# Reading a basic, greasy patch: an antibody against a bacillary glutaredoxin family protein

Some protein surfaces ask a binder to do two unlike jobs at once. The site here has a helix crowded with lysine and arginine, which calls for negative charge. Right beside it runs a strand of mostly hydrophobic side chains, which calls for greasy, well-fitted partners. Polar loops border both. A binder has to place each kind of chemistry over the right part of the patch.

The target is a glutaredoxin family protein from Bacillaceae, possibly one domain of a longer chain. Glutaredoxins are small proteins best known for thiol-disulfide chemistry. The binder is an antibody Fv, a heavy-chain and a light-chain variable domain.

Every structure, contact and ranking described below came out of a computer; none was measured at the bench.

Target sequence: MNKKKLVMYSKDQCHLCKKAKEAVQPLLEEFDLIFEEIDIYQDDELIERYSLMIPVVEYEGEMLLYGQVTKDSLRKRLLKQMPID

Starting design, heavy and light chains: VH: QVQLQQPGAELVMPGASVKLSCKASGYTSTKAFMHWVKQRPGEGLEWIGEIFPGVGYTNDNQKFKGKATLTVDKSSSTAYMQLSSLTSEDSAVYYCAREDDENYFNRDLYYWGQGTSVTVSS VL: DIQMTQSPSSLSASLGGKVTITCKASQDISYYLAWYQHKPGKGPRLLIHYANNLEPGIPSRFSGSGSGRDYSFSISNLEPVDIATYYCLQYLAGYTFGAGTKLELK

Predicted starting complex, target first:
């Protein structure tokens, strides 16, 4: 199976983005995910959409969290996205 | 609407265990977190822990590790909390609560049972 | 763990008056704070989420405000139905209730 992707919209010089990235790292292995970080200042459409919300974490096109992101809060949102066994 | 049904009372002996139930009815889902909350007489509310029925994930308040064990029976839509090694400090009302998983962020403890009053006899 | 300090522990107020309850978190919780009403014999009722968002069906005389570590909850035009114990809840990391504020009528 191809791994699913966790996307974080961020910028340089962002304290909350650094904290969010730290929260994401252990969950990548736990949920078998690929991580992609996107700098919103490289795209005018992304600035318009996300500039007041960063960091924004999305899974499969769905926003899970923005602003303050903790490992526990992100884990809970990822659990709700997973297939039921 | 989701409704959470709890027994009204339990009388138990010191040193024993009790298993409290919380049966969900109405719209029910294995993708909604269930929570347990304690309130001793004359005291405030205290979060015990949560369980995600879909995969059985639990997250417990450190204070209650070894005291409370959360489980779920998906076939009956019933959450359980077992309290072990009962003492008078465990005499309290115990609530179950469920998140509202459809409408908004920030409704983690939204639907509530009426509580079960546990009395540990002396 | 995030600690919540709720003040005062009890209040006496007159019908038609206004009361304010505060909660202070041990760290920045970025609006991840809710307010609950709890009456004897019933489960708690969510009034406000995300610091200042009033739940549907809750009268506008209830309000919340604050940011960072410091949050406030107010009831104006007090009615007898408002007699209850009120709790804040932080839900940024785990779940921590304030100690509660018991509201009584004078």
């Amino acid at each position: 199976m191809n791994k699913k992707k966790l996307v974080m919209y961020s910028k340089d010089q962002c304290h909350l983005c650094k904290k969010a990235k730290e929260a994401v790292q252990p969950l990548l292995e736990e949920f078998d995910l690929i991580f992609e970080e996107i700098d919103i200042y490289q795209d005018d459409e992304l600035i318009e959409r996300y500039s007041l919300m960063i960091p924004v974490v999305e899974y499969e096109g769905e926003m899970l969290l923005y602003g303050q992101v903790t490992k526990d809060s992100l884990r809970k949102r990822l659990l709700k996205q997973m297939p039921i066994d | 609407q989701v409704q959470l049904q709890q027994p009204g009372a339990e009388l138990v002996m010191p040193g024993a265990s009790v298993k409290l139930s919380c049966k969900a009815s109405g719209y029910t889902s294995t993708k909604a977190f269930m929570h347990w909350v304690k309130q001793r007489p004359g005291e405030g509310l205290e979060w015990i822990g949560e369980i995600f029925p879909g995969v059985g994930y639990t997250n417990d308040n450190q204070k209650f590790k070894g005291k409370a064990t959360l489980t779920v029976d998906k076939s009956s839509s019933t959450a359980y909390m077992q309290l072990s090694s009962l003492t008078s400090e465990d005499s309290a009302v115990y609530y179950c609560a469920r998140e509202d998983d459809e409408n908004y962020f920030n409704r983690d403890l939204y639907y509530w049972g009426q509580g079960t009053s546990v009395t540990v006899s002396s | 763990d995030i600690q919540m300090t709720q003040s005062p522990s009890s209040l006496s107020a007159s019908l038609g008056g206004k009361v304010t309850i505060t909660c202070k978190a041990s760290q920045d919780i970025s609006y991840y704070l809710a307010w609950y009403q709890h009456k004897p014999g019933k489960g708690p009722r969510l009034l406000i989420h995300y610091a200042n968002n009033l739940e549907p069906g809750i009268p506008s005389r209830f309000s919340g405000s604050g940011s960072g570590r410091d949050y406030s909850f107010s009831i104006s035009n007090l009615e007898p139905v408002d007699i209850a114990t009120y709790y804040c809840l932080q839900y940024l990391a785990g779940y921590t209730f304030g100690a509660g504020t018991k509201l009584e009528l004078k």

Residues are numbered sequentially along each chain, not by an antibody numbering scheme.

On the target, the helix supplies Arg75, Lys76, Arg77, Leu79 and Lys80. The strand supplies Met63, Leu64, Leu65 and Tyr66, and the loops include Gln68, Thr70, Pro83 and Ile84. In the starting model, heavy-chain Glu50 and Asp108 form salt bridges with target Lys76, and heavy-chain Glu99 pairs with target Lys80. Heavy-chain Phe33, Phe52 and Tyr57 lie against the helix, while the light chain sits mainly over Gln68 and Thr70.

Each round tested one or two replacements on the current lead, the best-ranked design so far. A replacement was carried forward only if the new design ranked higher.

## Round 1: heavy-chain phenylalanine 52 to isoleucine, light-chain tyrosine 95 to glycine

This pair ranked far lower than the starting design, which remained the lead. Heavy-chain Phe52, in CDR-H2, had packed against target Leu79 and Lys80. Light-chain Tyr95, in CDR-L3, had hydrogen-bonded to target Lys76. The model of the variant was too uncertain to show what replaced those contacts. Glycine has no side chain to offer Lys76, and isoleucine lacks an aromatic ring, so either loss may have contributed.

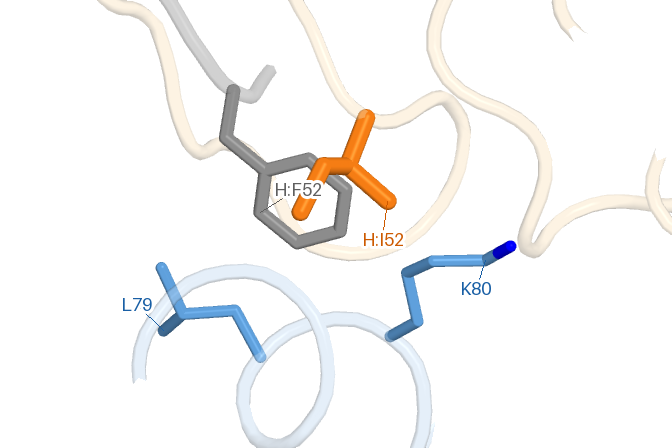
Heavy-chain phenylalanine 52 to isoleucine beside target Leu79 and Lys80, with the old side chain in gray, the new one in orange and the target's residues in blue. Only one of the repeated predictions is pictured each time, with dashes for its possible hydrogen bonds; the text counts only contacts that most of the models share.

## Round 2: heavy-chain glutamate 99 to tyrosine, heavy-chain phenylalanine 105 to tyrosine

By the score, this double variant was inferior, and the lead did not change. Both positions are in CDR-H3. Glu99 had formed a salt bridge with target Lys80, and Phe105 had packed against target Arg77. The variant's binding pose could not be trusted, so its new contacts are unknown. Tyrosine carries no negative charge to pair with Lys80, which is a plausible part of the cost, but the two replacements cannot be separated.

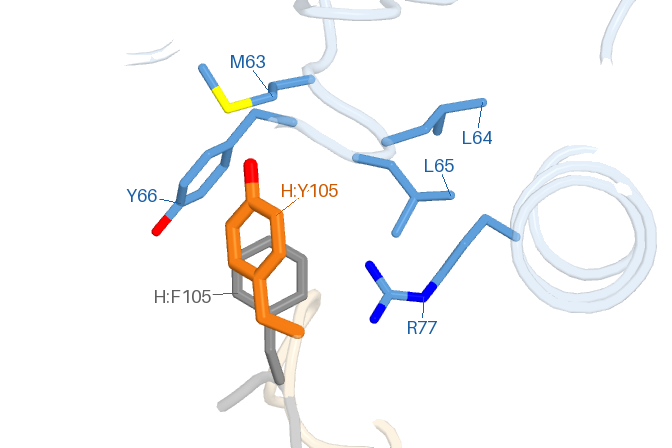
Heavy-chain phenylalanine 105 to tyrosine, with the variant laid onto the earlier design's pose, near target Met63, Leu64, Leu65, Tyr66 and Arg77.

## Round 3: heavy-chain tyrosine 104 to phenylalanine

The predicted effect was positive, and this design became the current lead. Tyr104, in CDR-H3, had made no lasting contact with the target. Phe104 packed along target Met63, Leu64, Leu65 and Tyr66, and its backbone hydrogen-bonded to target Arg77. Nearby, heavy-chain Phe105 moved its packing from Arg77 to Tyr66. The side chain of light-chain Tyr32 gained a hydrogen bond to the backbone of Gln68, while light-chain Ser30 lost its own bond to Gln68. Only one residue changed, so the gain belongs to it. Removing a polar hydroxyl probably suits this largely hydrophobic strand.

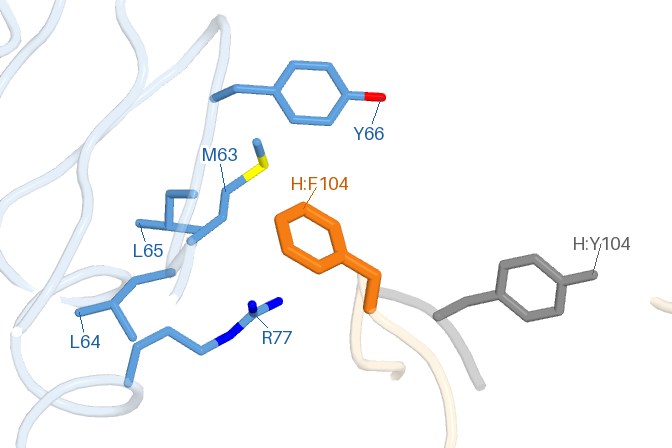
Heavy-chain tyrosine 104 to phenylalanine, with the old binder laid onto the new pose, near target Met63, Leu64, Leu65, Tyr66 and Arg77.

## Round 4: heavy-chain phenylalanine 52 to asparagine, light-chain tyrosine 32 to threonine

Far poorer as a predicted binder, this variant was dropped. Heavy-chain Phe52 had covered target Leu79 and Lys80. Light-chain Tyr32, in CDR-L1, had packed on target Gln68 and Thr70 and hydrogen-bonded to the backbone of Gln68. No dependable complex emerged from the model. Both new side chains are smaller and neither is aromatic, so lost packing is a likely factor, though its share at each position is unknown.

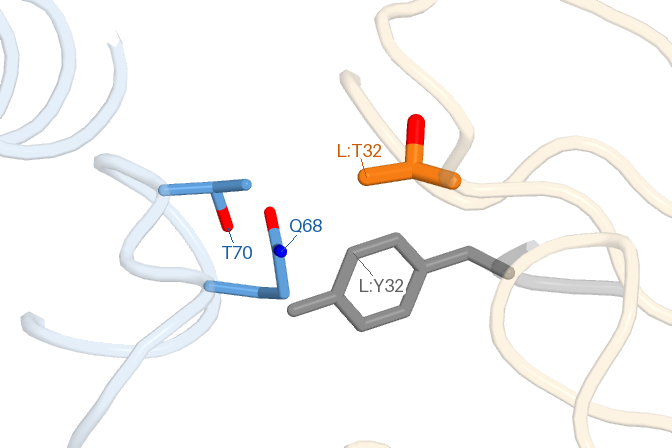
Light-chain tyrosine 32 to threonine near target Gln68 and Thr70.

## Round 5: heavy-chain valine 55 to isoleucine

This single replacement ranked far lower, and the lead stayed in place. Val55, in CDR-H2, had only grazed target Leu79, Met82 and Pro83. Ile55 packed properly against Leu79, but the binder shifted on the target. Heavy-chain Phe104 then lost its packing on Leu65 and Tyr66 and its backbone hydrogen bond to Arg77. New contacts appeared too, including a hydrogen bond from light-chain Tyr50 to Tyr66. The added bulk may have favored the shifted pose, at the expense of the contacts around Phe104.

## Round 6: heavy-chain glutamate 50 to alanine

The predicted effect was strongly negative, so glutamate was kept. Glu50, in CDR-H2, had formed a salt bridge with target Lys76. Alanine is small and uncharged and cannot make one. The variant's model gave no reliable arrangement to compare, but this was the only replacement, so the large drop can be assigned to it. Losing a negative charge opposite a lysine is the likeliest reason.

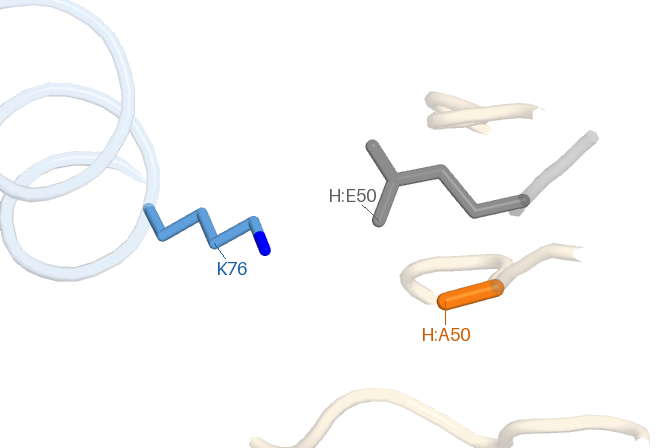
Heavy-chain glutamate 50 to alanine beside target Lys76.

## Round 7: heavy-chain lysine 31 to tyrosine, heavy-chain phenylalanine 105 to isoleucine

Together these ranked lower than the current lead, which was retained. At position 31, in CDR-H1, tyrosine packed on target Ile84 much as lysine had. At position 105, phenylalanine had packed on target Tyr66, whereas isoleucine made only slight contact with Arg77. A salt bridge between heavy-chain Lys74 and target Asp85 also disappeared, while the backbone of heavy-chain Gly54 gained a hydrogen bond to Asp85. The loss of aromatic packing on Tyr66 may have mattered, but the pairing leaves this unproven.

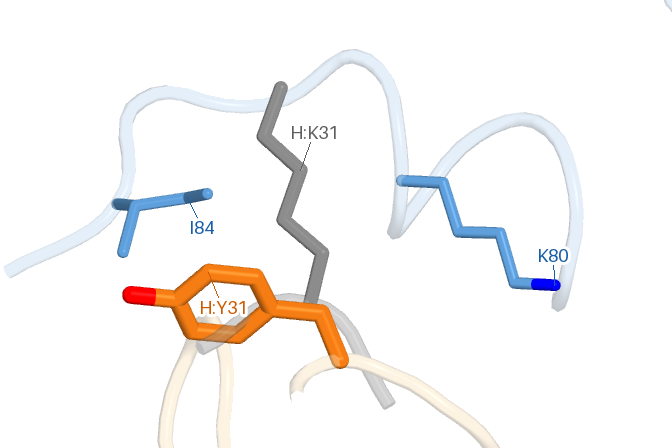
Heavy-chain lysine 31 to tyrosine near target Lys80 and Ile84.

## Round 8: heavy-chain lysine 31 to glycine, heavy-chain phenylalanine 104 to tyrosine

This combination was far inferior by the score and went no further. Lys31 had packed on target Ile84; Gly31 made only a glancing contact with Lys80. Tyr104 kept the backbone hydrogen bond to target Arg77 but lost all of Phe104's packing on the strand, and heavy-chain Phe105 let go of Tyr66. Returning position 104 to tyrosine undoes the replacement from round 3, so a penalty there was already on record. Glycine, with no side chain to cover Ile84, may have deepened it.

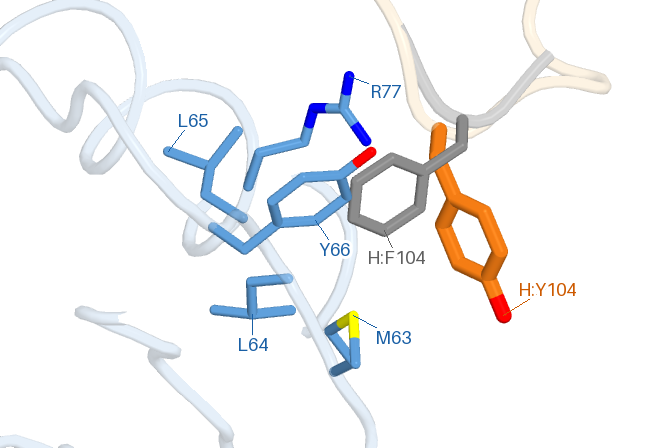
Heavy-chain phenylalanine 104 to tyrosine near target Met63, Leu64, Leu65, Tyr66 and Arg77.

## Round 9: heavy-chain phenylalanine 104 to aspartate, light-chain tyrosine 32 to phenylalanine

As a predicted binder, this design was poorer than the lead. The pose shifted, and neither new residue held a steady contact. Phe104's packing on the strand vanished, as did light-chain Tyr32's contacts with target Gln68 and Thr70. Heavy-chain Phe105 moved from Tyr66 to Arg77. A charged aspartate is a poor match for a hydrophobic strand, which probably contributed. What phenylalanine 32 did by itself cannot be read from this round.

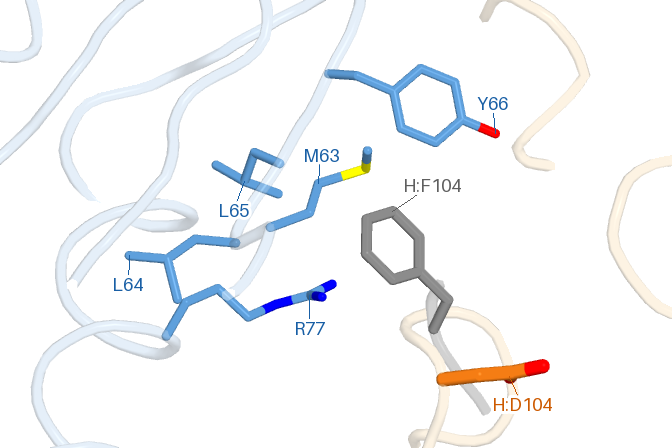
Heavy-chain phenylalanine 104 to aspartate near target Met63, Leu64, Leu65, Tyr66 and Arg77.

## Round 10: heavy-chain tyrosine 57 to glutamate, light-chain serine 30 to threonine

The pair ranked lower, leaving the lead unchanged. Heavy-chain Tyr57, in CDR-H2, had packed on target Arg75 and Leu79. Glu57 formed a salt bridge with Arg75 but no longer packed on Leu79. Light-chain position 30, in CDR-L1, went from no steady contact to a faint one with Gln68. The new charge pair apparently did not make up for the lost tyrosine packing, though threonine 30 may have played some part.

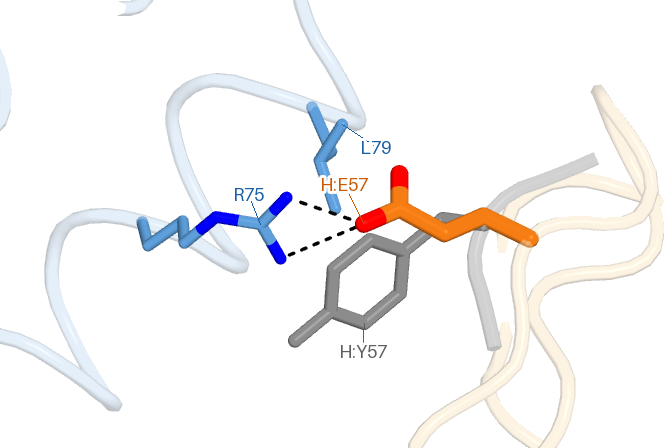
Heavy-chain tyrosine 57 to glutamate beside target Arg75 and Leu79.

## Round 11: light-chain tyrosine 31 to leucine, light-chain leucine 92 to arginine

This design ranked higher, and both replacements entered the current lead. Position 31, in CDR-L1, had no steady target contact before or after. Position 92, in CDR-L3, packed on target Thr70 as leucine and did so again as arginine. The listed contacts therefore do not explain the gain, nor do they show which replacement produced it.

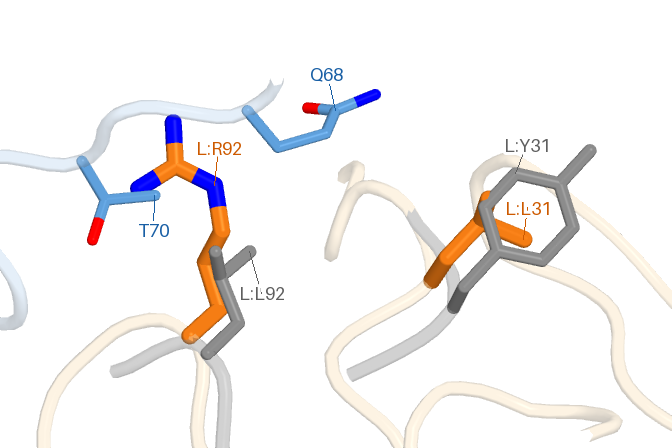
Light-chain leucine 92 to arginine and tyrosine 31 to leucine near target Gln68 and Thr70.

## Round 12: heavy-chain aspartate 101 to tyrosine, heavy-chain phenylalanine 104 to tryptophan

The predicted effect was negative, and the lead held. Asp101, in CDR-H3, had made only light contact with target Lys80; Tyr101 made none that lasted. Trp104 packed on Arg77 instead of the strand, and the backbone hydrogen bond to Arg77 was lost. Phe105 also lost its packing on Tyr66. Tryptophan is greasy but larger than phenylalanine, so it may simply fit less well here, with an unknown contribution from position 101.

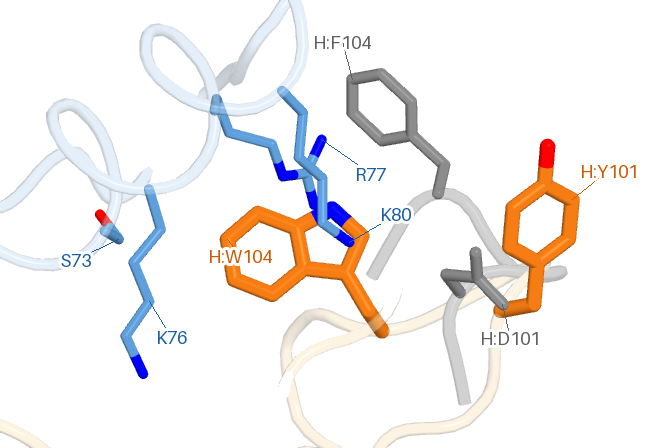
Heavy-chain phenylalanine 104 to tryptophan and aspartate 101 to tyrosine, with the old binder laid onto the new pose, near target Ser73, Lys76, Arg77 and Lys80.

## Round 13: heavy-chain glycine 54 to alanine, light-chain tyrosine 32 to phenylalanine

The double variant was superior by the score and became the current lead, with both replacements kept. Light-chain Phe32 still packed on target Gln68 and Thr70 but gave up tyrosine's hydrogen bond to the Gln68 backbone. Heavy-chain Gly54, in CDR-H2, had brushed Pro83, Ile84 and Asp85, and Ala54 showed no steady contact. Nothing in these contacts accounts for the improvement. They do suggest that the aromatic ring at light-chain position 32 can hold its place without the hydroxyl.

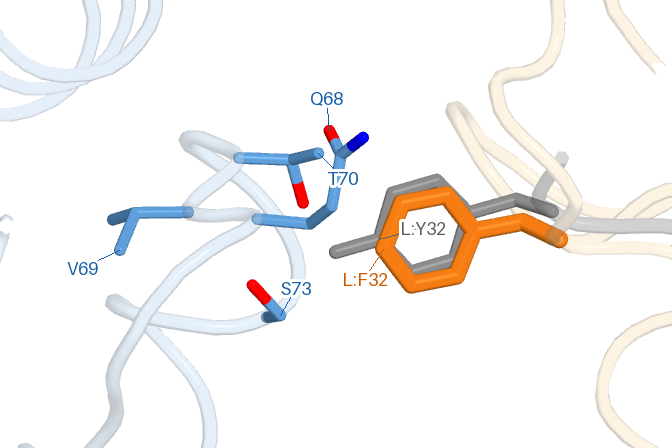
Light-chain tyrosine 32 to phenylalanine near target Gln68, Val69, Thr70 and Ser73.

## Round 14: heavy-chain tyrosine 57 to leucine, heavy-chain aspartate 108 to histidine

Ranked far lower, this variant was set aside. Tyr57 had packed on target Arg75 and Leu79, and Asp108, in CDR-H3, had formed a salt bridge with Lys76. The variant's complex was not modelled with enough certainty to reveal its replacement contacts. Leucine has no aromatic ring and histidine lacks aspartate's negative charge, so both changes may have hurt.

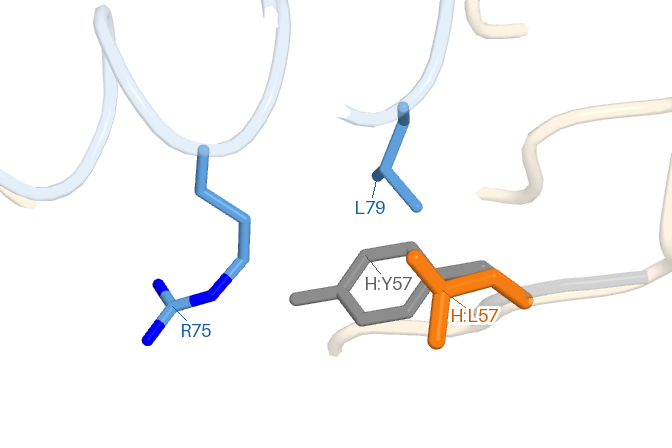
Heavy-chain tyrosine 57 to leucine, with the variant laid onto the earlier design's pose, beside target Arg75 and Leu79.

## Round 15: heavy-chain glutamate 99 to tryptophan, light-chain alanine 93 to histidine

This was a much poorer predicted binder than the lead. Trp99 packed broadly on target Lys76, Arg77 and Lys80, but Glu99's salt bridge with Lys80 was gone. Heavy-chain Asp101 formed a new one with Lys80, yet heavy-chain Phe33 lost its packing there and light-chain Arg92 came away from Thr70. Light-chain His93, in CDR-L3, only skimmed Lys71 and Asp72. More surface contact at position 99 evidently did not rescue the design; losing the acid there may be one reason.

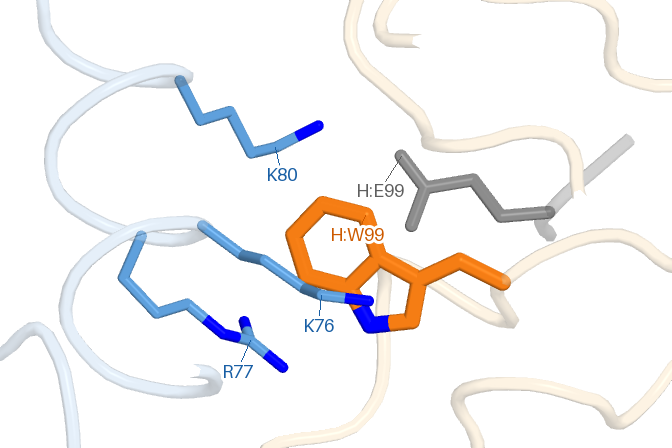
Heavy-chain glutamate 99 to tryptophan near target Lys76, Arg77 and Lys80.

## Round 16: light-chain serine 30 to aspartate, light-chain tyrosine 50 to histidine

Here the new design ranked higher, and both replacements joined the current lead. Ser30 and Tyr50, in CDR-L1 and CDR-L2, had each made only marginal contact with target Gln68. Asp30 formed a salt bridge with target Lys19 and a backbone hydrogen bond to Gln68, while His50 hydrogen-bonded to Gln68. Heavy-chain Asp108 lost its salt bridge with Lys76. The acid facing Lys19 is a natural candidate for the gain, but histidine 50 arrived with it.

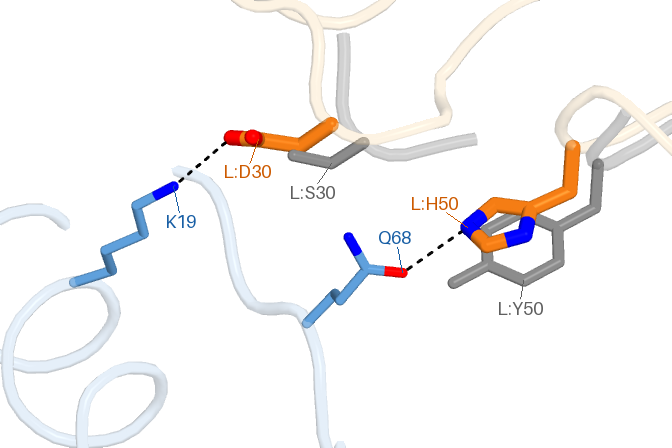
Light-chain serine 30 to aspartate and tyrosine 50 to histidine near target Lys19 and Gln68.

## Round 17: heavy-chain aspartate 108 to tyrosine

Alone, this replacement ranked lower, and aspartate stayed. Asp108 was by now only lightly touching target Lys76, and Tyr108 made no steady contact. Other contacts rearranged: heavy-chain Glu99 switched its salt bridge from Lys80 to Lys76, Phe33 lost its packing on Lys80, and Phe104 gave up Leu64 while gaining Arg77. Removing a negative charge from this basic neighborhood is a reasonable explanation, even without a strong direct contact to lose.

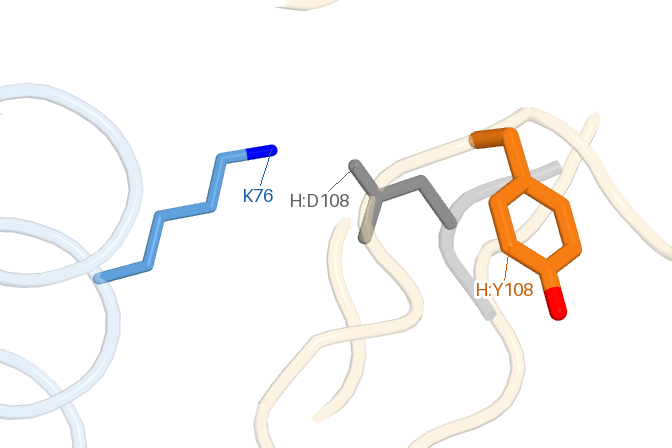
Heavy-chain aspartate 108 to tyrosine near target Lys76.

## Round 18: heavy-chain phenylalanine 52 to threonine, heavy-chain phenylalanine 104 to aspartate

Both replacements were discarded after the design ranked far lower. Phe52 had packed on target Leu79 and Lys80, and Phe104 on the strand from Met63 to Tyr66. The model offered no trustworthy pose for the variant. Two aromatic, hydrophobic side chains had given way to smaller polar ones, which probably cost packing at both places.

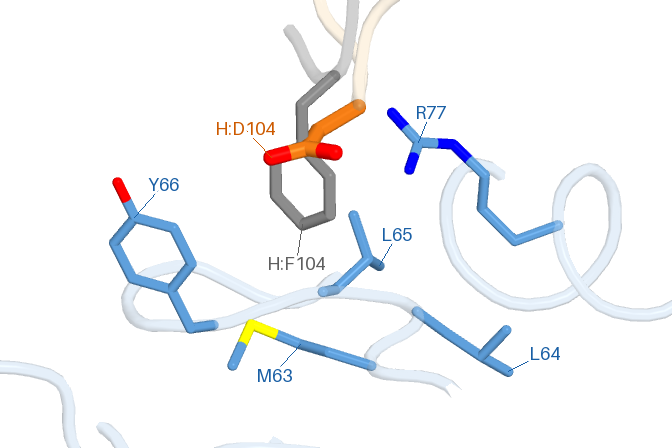
Heavy-chain phenylalanine 104 to aspartate near target Met63, Leu64, Leu65, Tyr66 and Arg77.

## The final design

The last current lead, from round 16, was the best overall and ranked far higher than the starting design. It carries heavy-chain Ala54 and Phe104, and light-chain Asp30, Leu31, Phe32, His50 and Arg92.

Final design, heavy and light chains: VH: QVQLQQPGAELVMPGASVKLSCKASGYTSTKAFMHWVKQRPGEGLEWIGEIFPAVGYTNDNQKFKGKATLTVDKSSSTAYMQLSSLTSEDSAVYYCAREDDENFFNRDLYYWGQGTSVTVSS VL: DIQMTQSPSSLSASLGGKVTITCKASQDIDLFLAWYQHKPGKGPRLLIHHANNLEPGIPSRFSGSGSGRDYSFSISNLEPVDIATYYCLQYRAGYTFGAGTKLELK

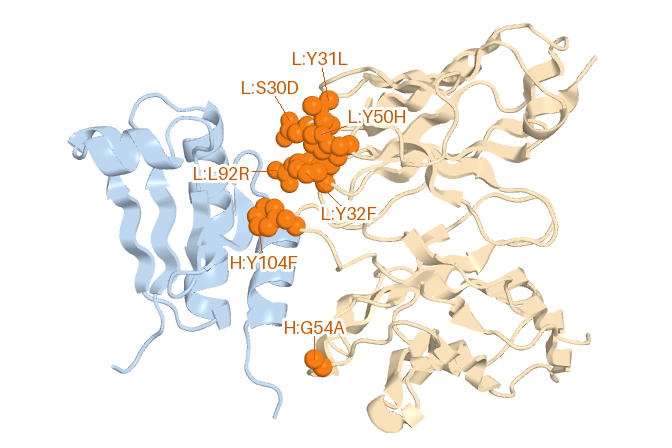
The whole final complex, with the target in pale blue, the binder in pale orange and the side chains that differ from the start as orange spheres.

## What this target wants from a binder

The predictions favor negative charge over the basic helix. Heavy-chain Glu50, facing Lys76, has the clearest support, because alanine alone caused a large drop. Aspartate at 108 is also favored: tyrosine alone ranked lower, and histidine failed in a pair. Glutamate at 99 fits the pattern, though both of its replacements were tested in company.

Over the strand, heavy-chain position 104 wants phenylalanine. Its advantage over tyrosine was isolated; tryptophan and aspartate did worse only in pairs. Phenylalanine is likewise favored at 105, with less certainty.

Heavy-chain Phe52 and Tyr57 appear to want their aromatic rings against Leu79 and its neighbors. Every substitute there ranked lower, always alongside another change. A salt bridge to Arg75 did not redeem the loss of Tyr57. Lysine at heavy-chain position 31 is tentatively favored beside Ile84, and valine 55 should not grow to isoleucine.

On the light chain, an aromatic residue at 32 suits Gln68 and Thr70; phenylalanine succeeded in one pair and failed in another that also put aspartate on the strand. Aspartate at 30, near Lys19, and histidine at 50, near Gln68, are favored as a pair. Tyrosine 95 is best left to reach Lys76, though its one test was shared. Arginine 92, leucine 31 and heavy-chain alanine 54 belong to the best design, but their contacts do not say why.

The things to avoid, then, are acids against the hydrophobic strand, neutral side chains where acids face lysines, and added bulk that shifts the whole pose.